# Designing a minibinder for HypA, step by step

HypA is a bacterial hydrogenase maturation factor that helps deliver nickel. The site considered here combines a strand near its C-terminus with a neighbouring helical face.

Target sequence: MHELYIAQSIISSVKKSLPNNVTADQVTHVRVEAGQLDAVVDETLIFLFDAIKAESGLSAATLTVEIIPVRCRCKACAHEFTLDLPIFLCPQCGSGDVDLLQGRGIRLTGIKADVEED

Starting 75-residue minibinder: QKIKTEFIYVDIDVKEADEEDEENEEEELKRIIILLKRLLKQNPDKERRIKILRRFERYARRRGFFDFVLIILQQ

A model of the two together, with the target as the first chain:
Amino acid sequence: MHELYIAQSIISSVKKSLPNNVTADQVTHVRVEAGQLDAVVDETLIFLFDAIKAESGLSAATLTVEIIPVRCRCKACAHEFTLDLPIFLCPQCGSGDVDLLQGRGIRLTGIKADVEED
Amino acid sequence: QKIKTEFIYVDIDVKEADEEDEENEEEELKRIIILLKRLLKQNPDKERRIKILRRFERYARRRGFFDFVLIILQQ
Repeated sequence: MHELYIAQSIISSVKKSLPNNVTADQVTHVRVEAGQLDAVVDETLIFLFDAIKAESGLSAATLTVEIIPVRCRCKACAHEFTLDLPIFLCPQCGSGDVDLLQGRGIRLTGIKADVEED
Repeated sequence: QKIKTEFIYVDIDVKEADEEDEENEEEELKRIIILLKRLLKQNPDKERRIKILRRFERYARRRGFFDFVLIILQQ
């Protein structure tokens, strides 16, 4: 996983998501959720986003990244749990047969823009 | 004249989950070298240049781009 590619993909996703009445220079905030398993260094991702955003007209945009914790469900006993370490074992019954409920994937979730009145 | 804040709620997968796209690492290296050169040209202040170089060194080391680390350290 490399943050430069992710930053470029975020910018592309933002521009594709803007309604016709919003231009890139009006965007003030971009919100991204990154799964714990993706091992993104949020400080580096924000730095690279800031370094390249002007090329795409997003000069005013600030990126925030929320790390989404891993949440699992045991298939054997239905216990739901979170992980501190990437050890996929149920803490209740010891089974390794678990489903991943969240904590993987990088998603654009929100955009704020300041638009002149209609 | 008024400014209003618009909120655009989305749920877009930014990463296409192509974990096998390592064949483009050489292209990534080329792009990040170009970005570094551009940022150094745009930031002639010595203190800002040092901060930029340190951030690129950290990224290069984590990515295993050790030839790029050597280039950075010569700046």

All structures and outcomes here are model predictions, not experimental findings. Each step makes substitutions in the incumbent, the best binder so far.

## Step 1: p.Asp11Glu + p.Tyr59His

Q: Is predicted binding better with p.Asp11Glu + p.Tyr59His?

A: No, worse. In the incumbent, loop residue Asp11 forms a salt bridge with target Arg107, while second-helix Tyr59 rests against target Glu3, Thr44 and Leu48. The variant cannot be placed reliably, and neither substitution can be singled out.

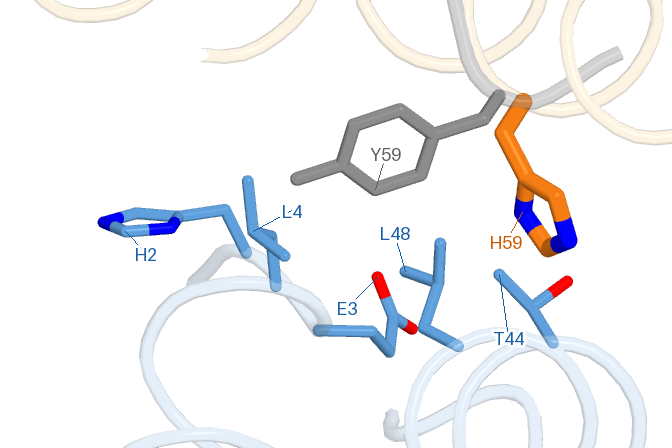
p.Tyr59His overlaid on the earlier pose near target Glu3, Thr44 and Leu48, with the old side chain gray, the new orange and target residues blue. Here and below, any dashes link polar atoms that lie close in one sampled model; some don't hold up in repeat predictions, and the text doesn't count them.

## Step 2: p.Ile12Leu

Q: Which way does computed affinity move with p.Ile12Leu?

A: Downward. The binder's loop residue Ile12 lies against target Leu108, and their backbones hydrogen-bond. Leucine is similarly hydrophobic, yet the pose becomes uncertain, suggesting that isoleucine's branching near the backbone helps keep this segment extended.

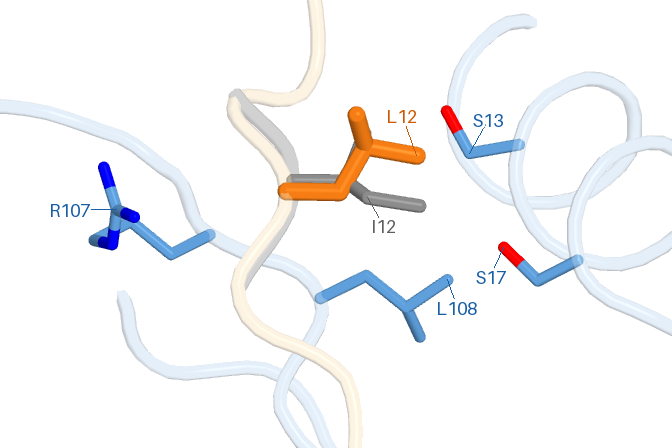
p.Ile12Leu beside target Arg107 and Leu108.

## Step 3: p.Lys4Ala + p.Arg63Gln

Q: Does p.Lys4Ala + p.Arg63Gln improve modelled binding?

A: No, it is a regression. The incumbent's strand residue Lys4 pairs through its backbone with target Val115, and second-helix Arg63 touches target His2. The variant has no dependable pose to explain the loss.

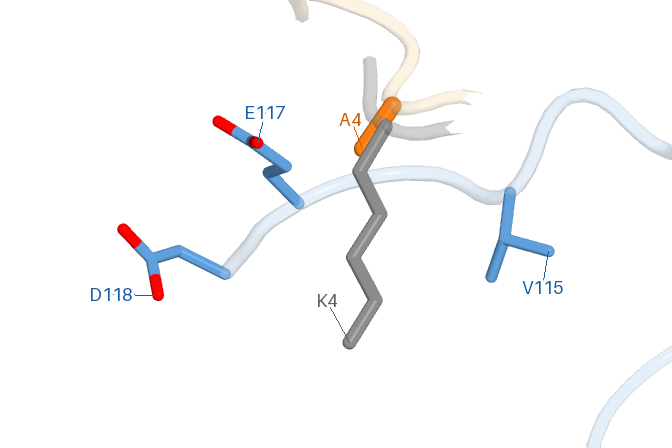
p.Lys4Ala near target Val115 and Glu117.

## Step 4: p.Ile3Leu + p.Arg63Phe

Q: Which is predicted to bind more tightly, p.Ile3Leu + p.Arg63Phe or the incumbent?

A: The incumbent. Its Ile3 lies across target Asp114 and Glu116, and its Arg63 meets target His2. Leucine may support the binder's strand less well, but the variant's placement is unresolved and either change could be responsible.

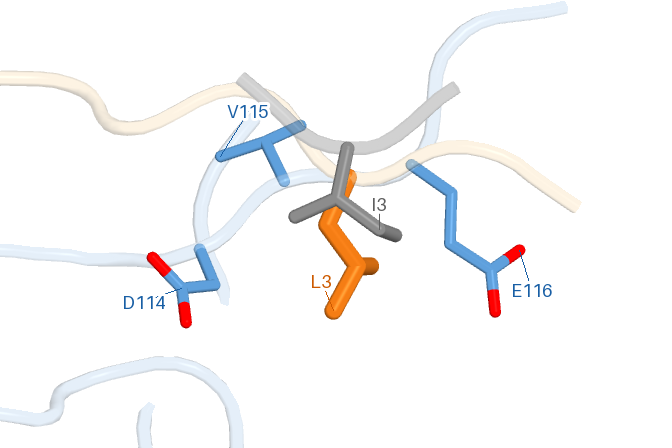
p.Ile3Leu beside target Asp114 and Glu116.

## Step 5: p.Glu23Pro

Q: Should we expect a better or a worse binder from p.Glu23Pro?

A: A better one, and it is carried forward. The binder's loop residue Glu23 has no lasting partner, whereas proline settles against target Tyr5. Binder Glu22 joins it there, and binder Ala17 gains a backbone hydrogen bond to target Lys16. Proline plausibly stiffens the loop while offering the aromatic ring a nonpolar surface.

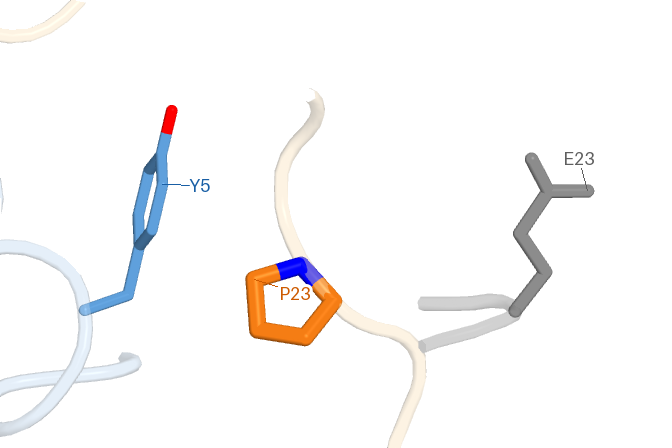
p.Glu23Pro beside target Tyr5, with the old binder overlaid on the new pose.

## Step 6: p.Asp11Gln

Q: Does the binder hold HypA better with p.Asp11Gln?

A: No, predicted binding is worse. Neutral glutamine gives up aspartate's salt bridge and only grazes target Arg107. Further along the loop, binder Ala17 and Asp18 lose their bonds to target Lys16 and Ser9, so the charge pair may steady the wider loop.

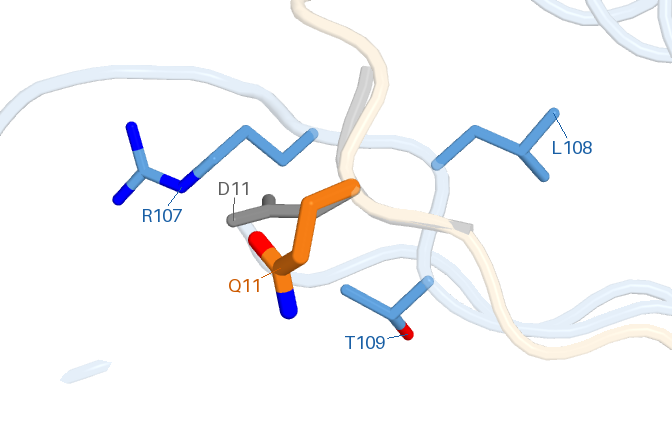
p.Asp11Gln near target Arg107, Leu108 and Thr109.

## Step 7: p.Glu28His

Q: Where does predicted affinity go with p.Glu28His?

A: Sharply downward. Glu28, on the binder's first helix, sits against target His2 and hydrogen-bonds to it. With histidine, no reliable arrangement emerges, perhaps because the ring cannot reproduce the reach and bonding of a carboxylate.

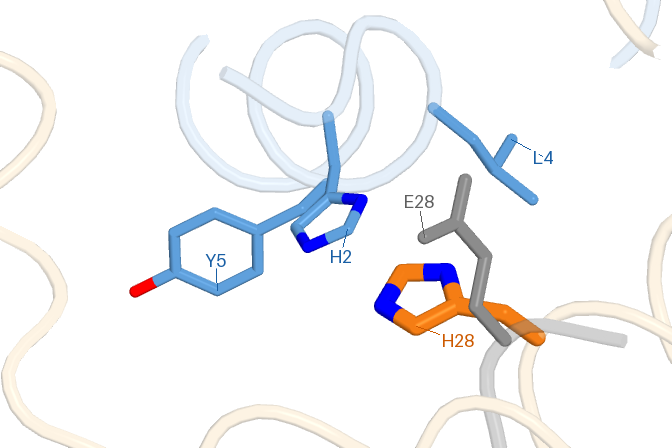
p.Glu28His near target His2, Leu4 and Tyr5.

## Step 8: p.Leu35Val + p.Arg55Thr

Q: Is p.Leu35Val + p.Arg55Thr an improvement?

A: No, a predicted regression. On the binder's first helix, valine keeps target Ile52 but loses Ala51. On the second, threonine keeps target Phe47 but drops the salt bridge to Glu43. Binder Arg31 also loses its bond to target Gln8. The two shorter side chains may cover this largely hydrophobic face too thinly.

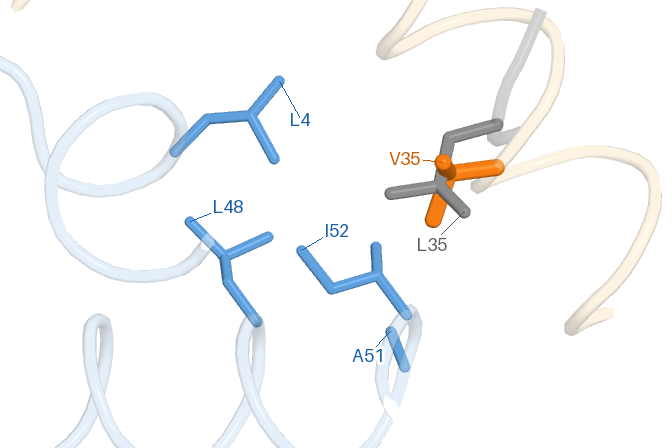
p.Leu35Val near target Ala51 and Ile52.

## Step 9: p.Gln1Asn + p.Arg55Phe

Q: Between p.Gln1Asn + p.Arg55Phe and the incumbent, which has tighter computed binding?

A: The variant, which becomes the incumbent. Binder Phe55 forgoes arginine's salt bridge to target Glu43 but spreads across target Thr44, Phe47 and Leu48. Binder Asn1 merely brushes target Glu117. Aromatic packing on a nonpolar patch is a plausible explanation, although neither substitution is tested alone.

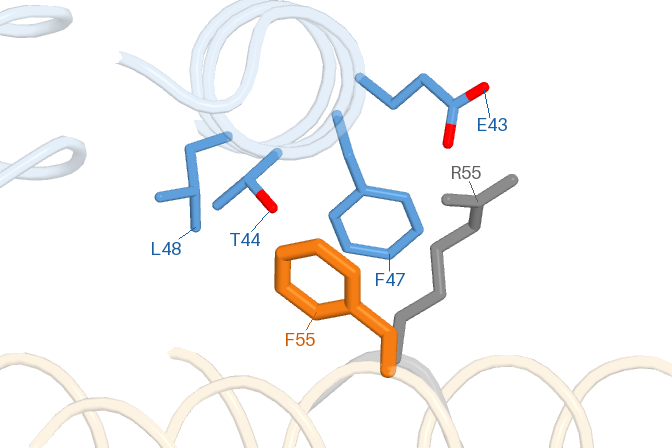
p.Arg55Phe among target Glu43, Thr44, Phe47 and Leu48.

## Step 10: p.Val10Gln + p.Asp11Gln

Q: Is modelled binding stronger with p.Val10Gln + p.Asp11Gln?

A: No, weaker. The incumbent's Val10 nestles against target Leu108 and Thr109, pairing with the latter's backbone, while its Asp11 holds target Arg107. Both glutamines make only glancing contact, and binder Ile12 loses its packing against target Leu108. The loop appears to sacrifice hydrophobic fit and charge pairing together.

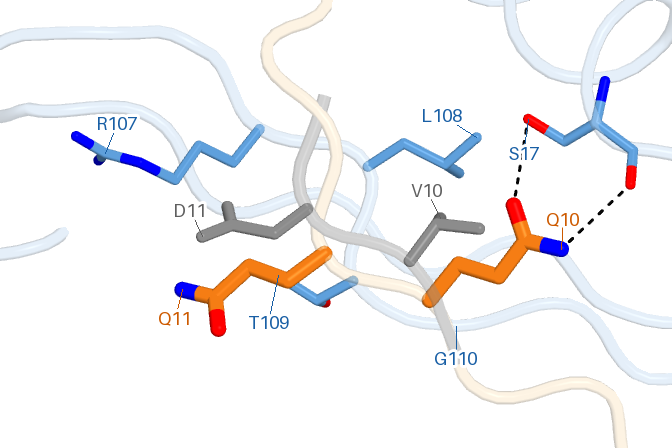
p.Val10Gln + p.Asp11Gln along target Arg107, Leu108 and Thr109.

## Step 11: p.Phe7Val + p.Pro23Ala

Q: In which direction does p.Phe7Val + p.Pro23Ala shift expected affinity?

A: Downward. On the binder's strand, valine still meets target Lys112 as phenylalanine does. In its loop, alanine lets go of target Tyr5, and the bonds from binder Ala17 and Asp18 disappear, though other contacts form. This fits a supporting role for proline without excluding a cost from valine.

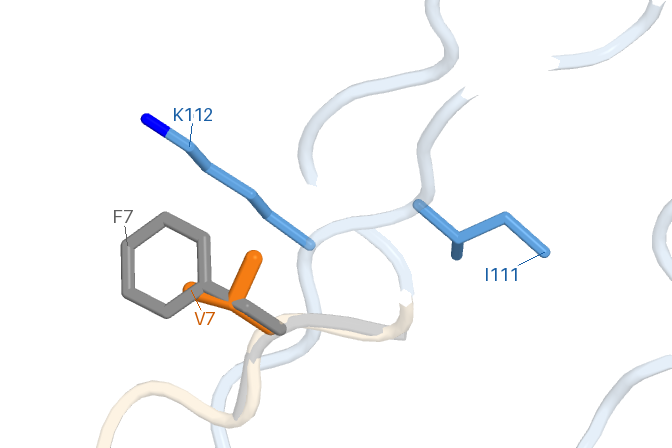
p.Phe7Val beside target Ile111 and Lys112.

## Step 12: p.Asp13Ser

Q: Does p.Asp13Ser represent a gain in predicted binding?

A: No, a loss. Either residue at this loop position only skims target Ile106 and Arg107, so direct contacts explain little. The effect may be indirect: despite gains elsewhere, binder Ala17 and Asp18 again release target Lys16 and Ser9.

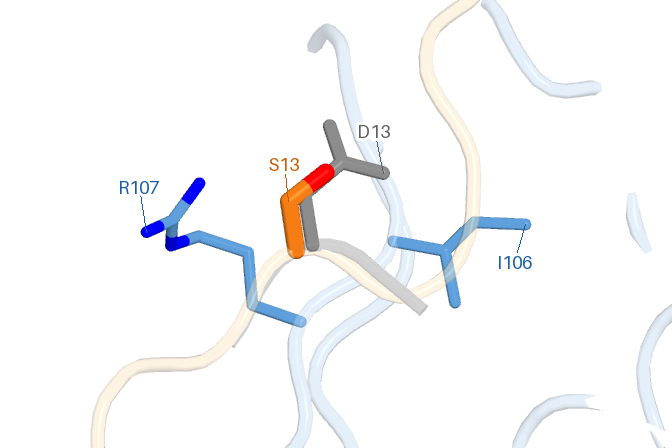
p.Asp13Ser near target Ile106 and Arg107.

## Step 13: p.Val14Thr + p.Ala17Ser

Q: Compare p.Val14Thr + p.Ala17Ser with the incumbent: which is modelled to bind more tightly?

A: The incumbent. Both new loop hydroxyls find partners, Thr14 with the backbone of target Ile106 and Ser17 with target Ser13. However, threonine loses valine's contact with target Leu108. Placing a polar group beside target Ile10 and Ile106 may cost more than the added hydrogen bonds repay.

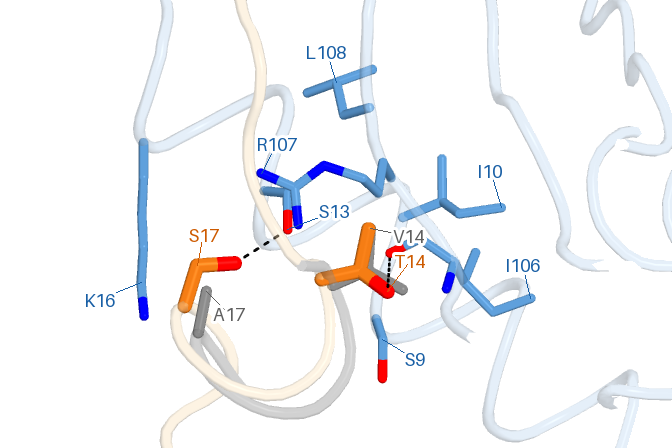
p.Val14Thr + p.Ala17Ser near target Ile10, Ser13, Ile106 and Leu108.

## Step 14: p.Glu6Ser + p.Arg38Ala

Q: Would you judge that p.Glu6Ser + p.Arg38Ala makes a better or a worse binder?

A: A worse one, by prediction. Serine preserves the binder strand's backbone bond to target Ala113 but no longer reaches target Val115. Alanine removes the first helix's salt bridge to target Glu55. Either shortening could account for the decline.

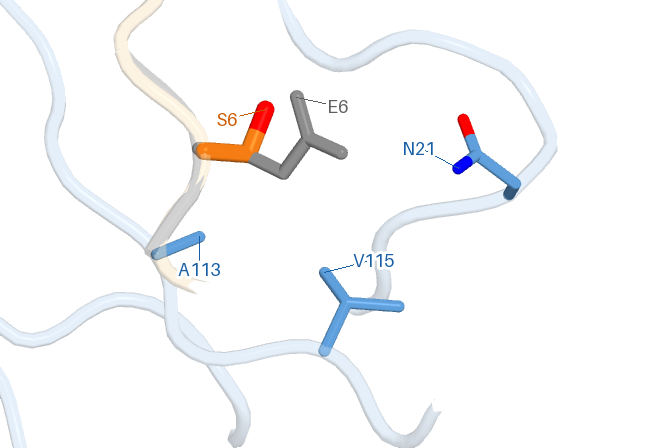
p.Glu6Ser near target Ala113 and Val115.

## Step 15: p.Glu6Ile + p.Leu35Ile

Q: Is computed binding better with p.Glu6Ile + p.Leu35Ile?

A: No, about the same, so the incumbent stays. Binder Ile6 keeps glutamate's contacts with target Ala113 and Val115, suggesting that bulk matters more than charge here. Binder Ile35 retains target Ile52 and trades target Ala51 for Leu4.

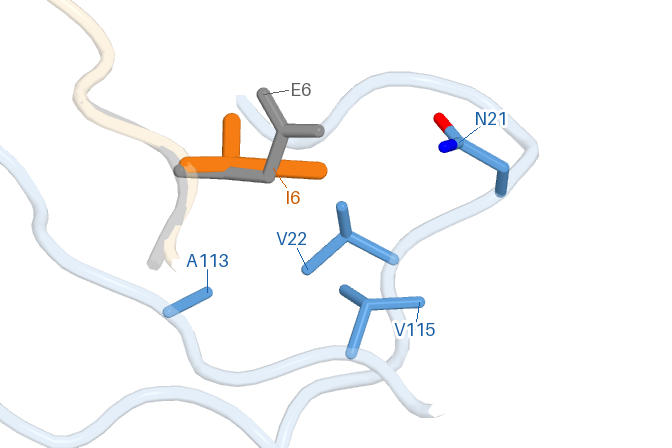
p.Glu6Ile near target Ala113 and Val115.

## Step 16: p.Arg31Gln + p.Arg63Tyr

Q: How does predicted affinity move with p.Arg31Gln + p.Arg63Tyr?

A: Strongly upward, and both substitutions are kept. First-helix Gln31 preserves arginine's hydrogen bond to target Gln8. The incumbent's Arg63 scarcely reaches HypA's N-terminus, but tyrosine lies against target His2 and Glu3 and hydrogen-bonds to Glu3. Binder Glu22 and Tyr59 also gain bonds to the target backbone. A ring bearing a hydroxyl, which step 4's phenylalanine lacks, may suit this polar corner, though the gain belongs to the pair.

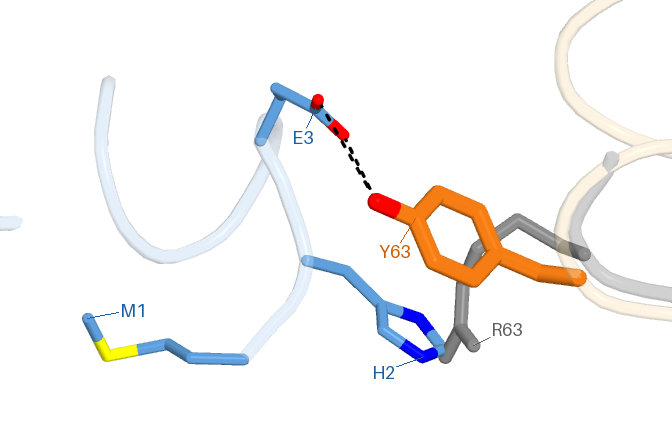
p.Arg63Tyr beside target Met1, His2 and Glu3.

## The resulting design

The best design carries p.Gln1Asn + p.Glu23Pro + p.Arg31Gln + p.Arg55Phe + p.Arg63Tyr. It is predicted to bind far better than the start, with a confidently modelled interface.

Final sequence: NKIKTEFIYVDIDVKEADEEDEPNEEEELKQIIILLKRLLKQNPDKERRIKILRFFERYARRYGFFDFVLIILQQ

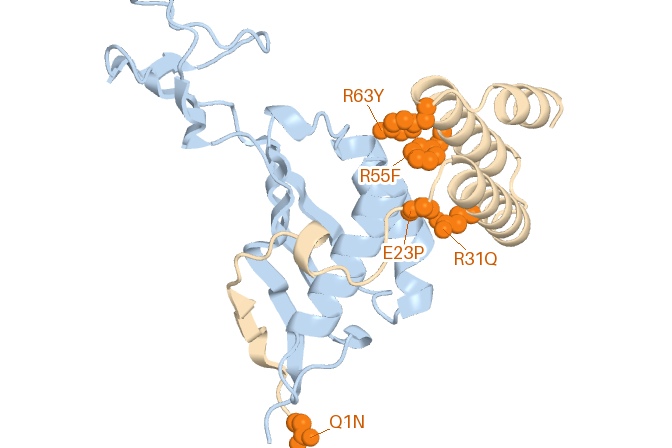
The whole complex, with HypA pale blue, the binder pale orange and side chains that differ from the start as orange spheres.

## What HypA wants from a binder

The predictions favor a binder strand and loop paired through their backbone with target residues 106 to 117. Along this stretch they prefer branched hydrophobic side chains at binder positions 10, 12 and 14, aspartate at 11 facing target Arg107, and aspartate at 13.

On the helical face, they favor binder Pro23 against target Tyr5 and binder Glu28 bonded to target His2. Paired substitutions give less direct support to leucine or isoleucine at binder position 35, arginine at 38 opposite target Glu55, phenylalanine at 55 and tyrosine at 59 over the hydrophobic patch, and tyrosine at 63 beside HypA's N-terminus.

They disfavor histidine at binder position 28 most strongly. They also argue against shortening side chains that reach the target and against making the loop's hydrophobic anchors polar, even when that adds hydrogen bonds.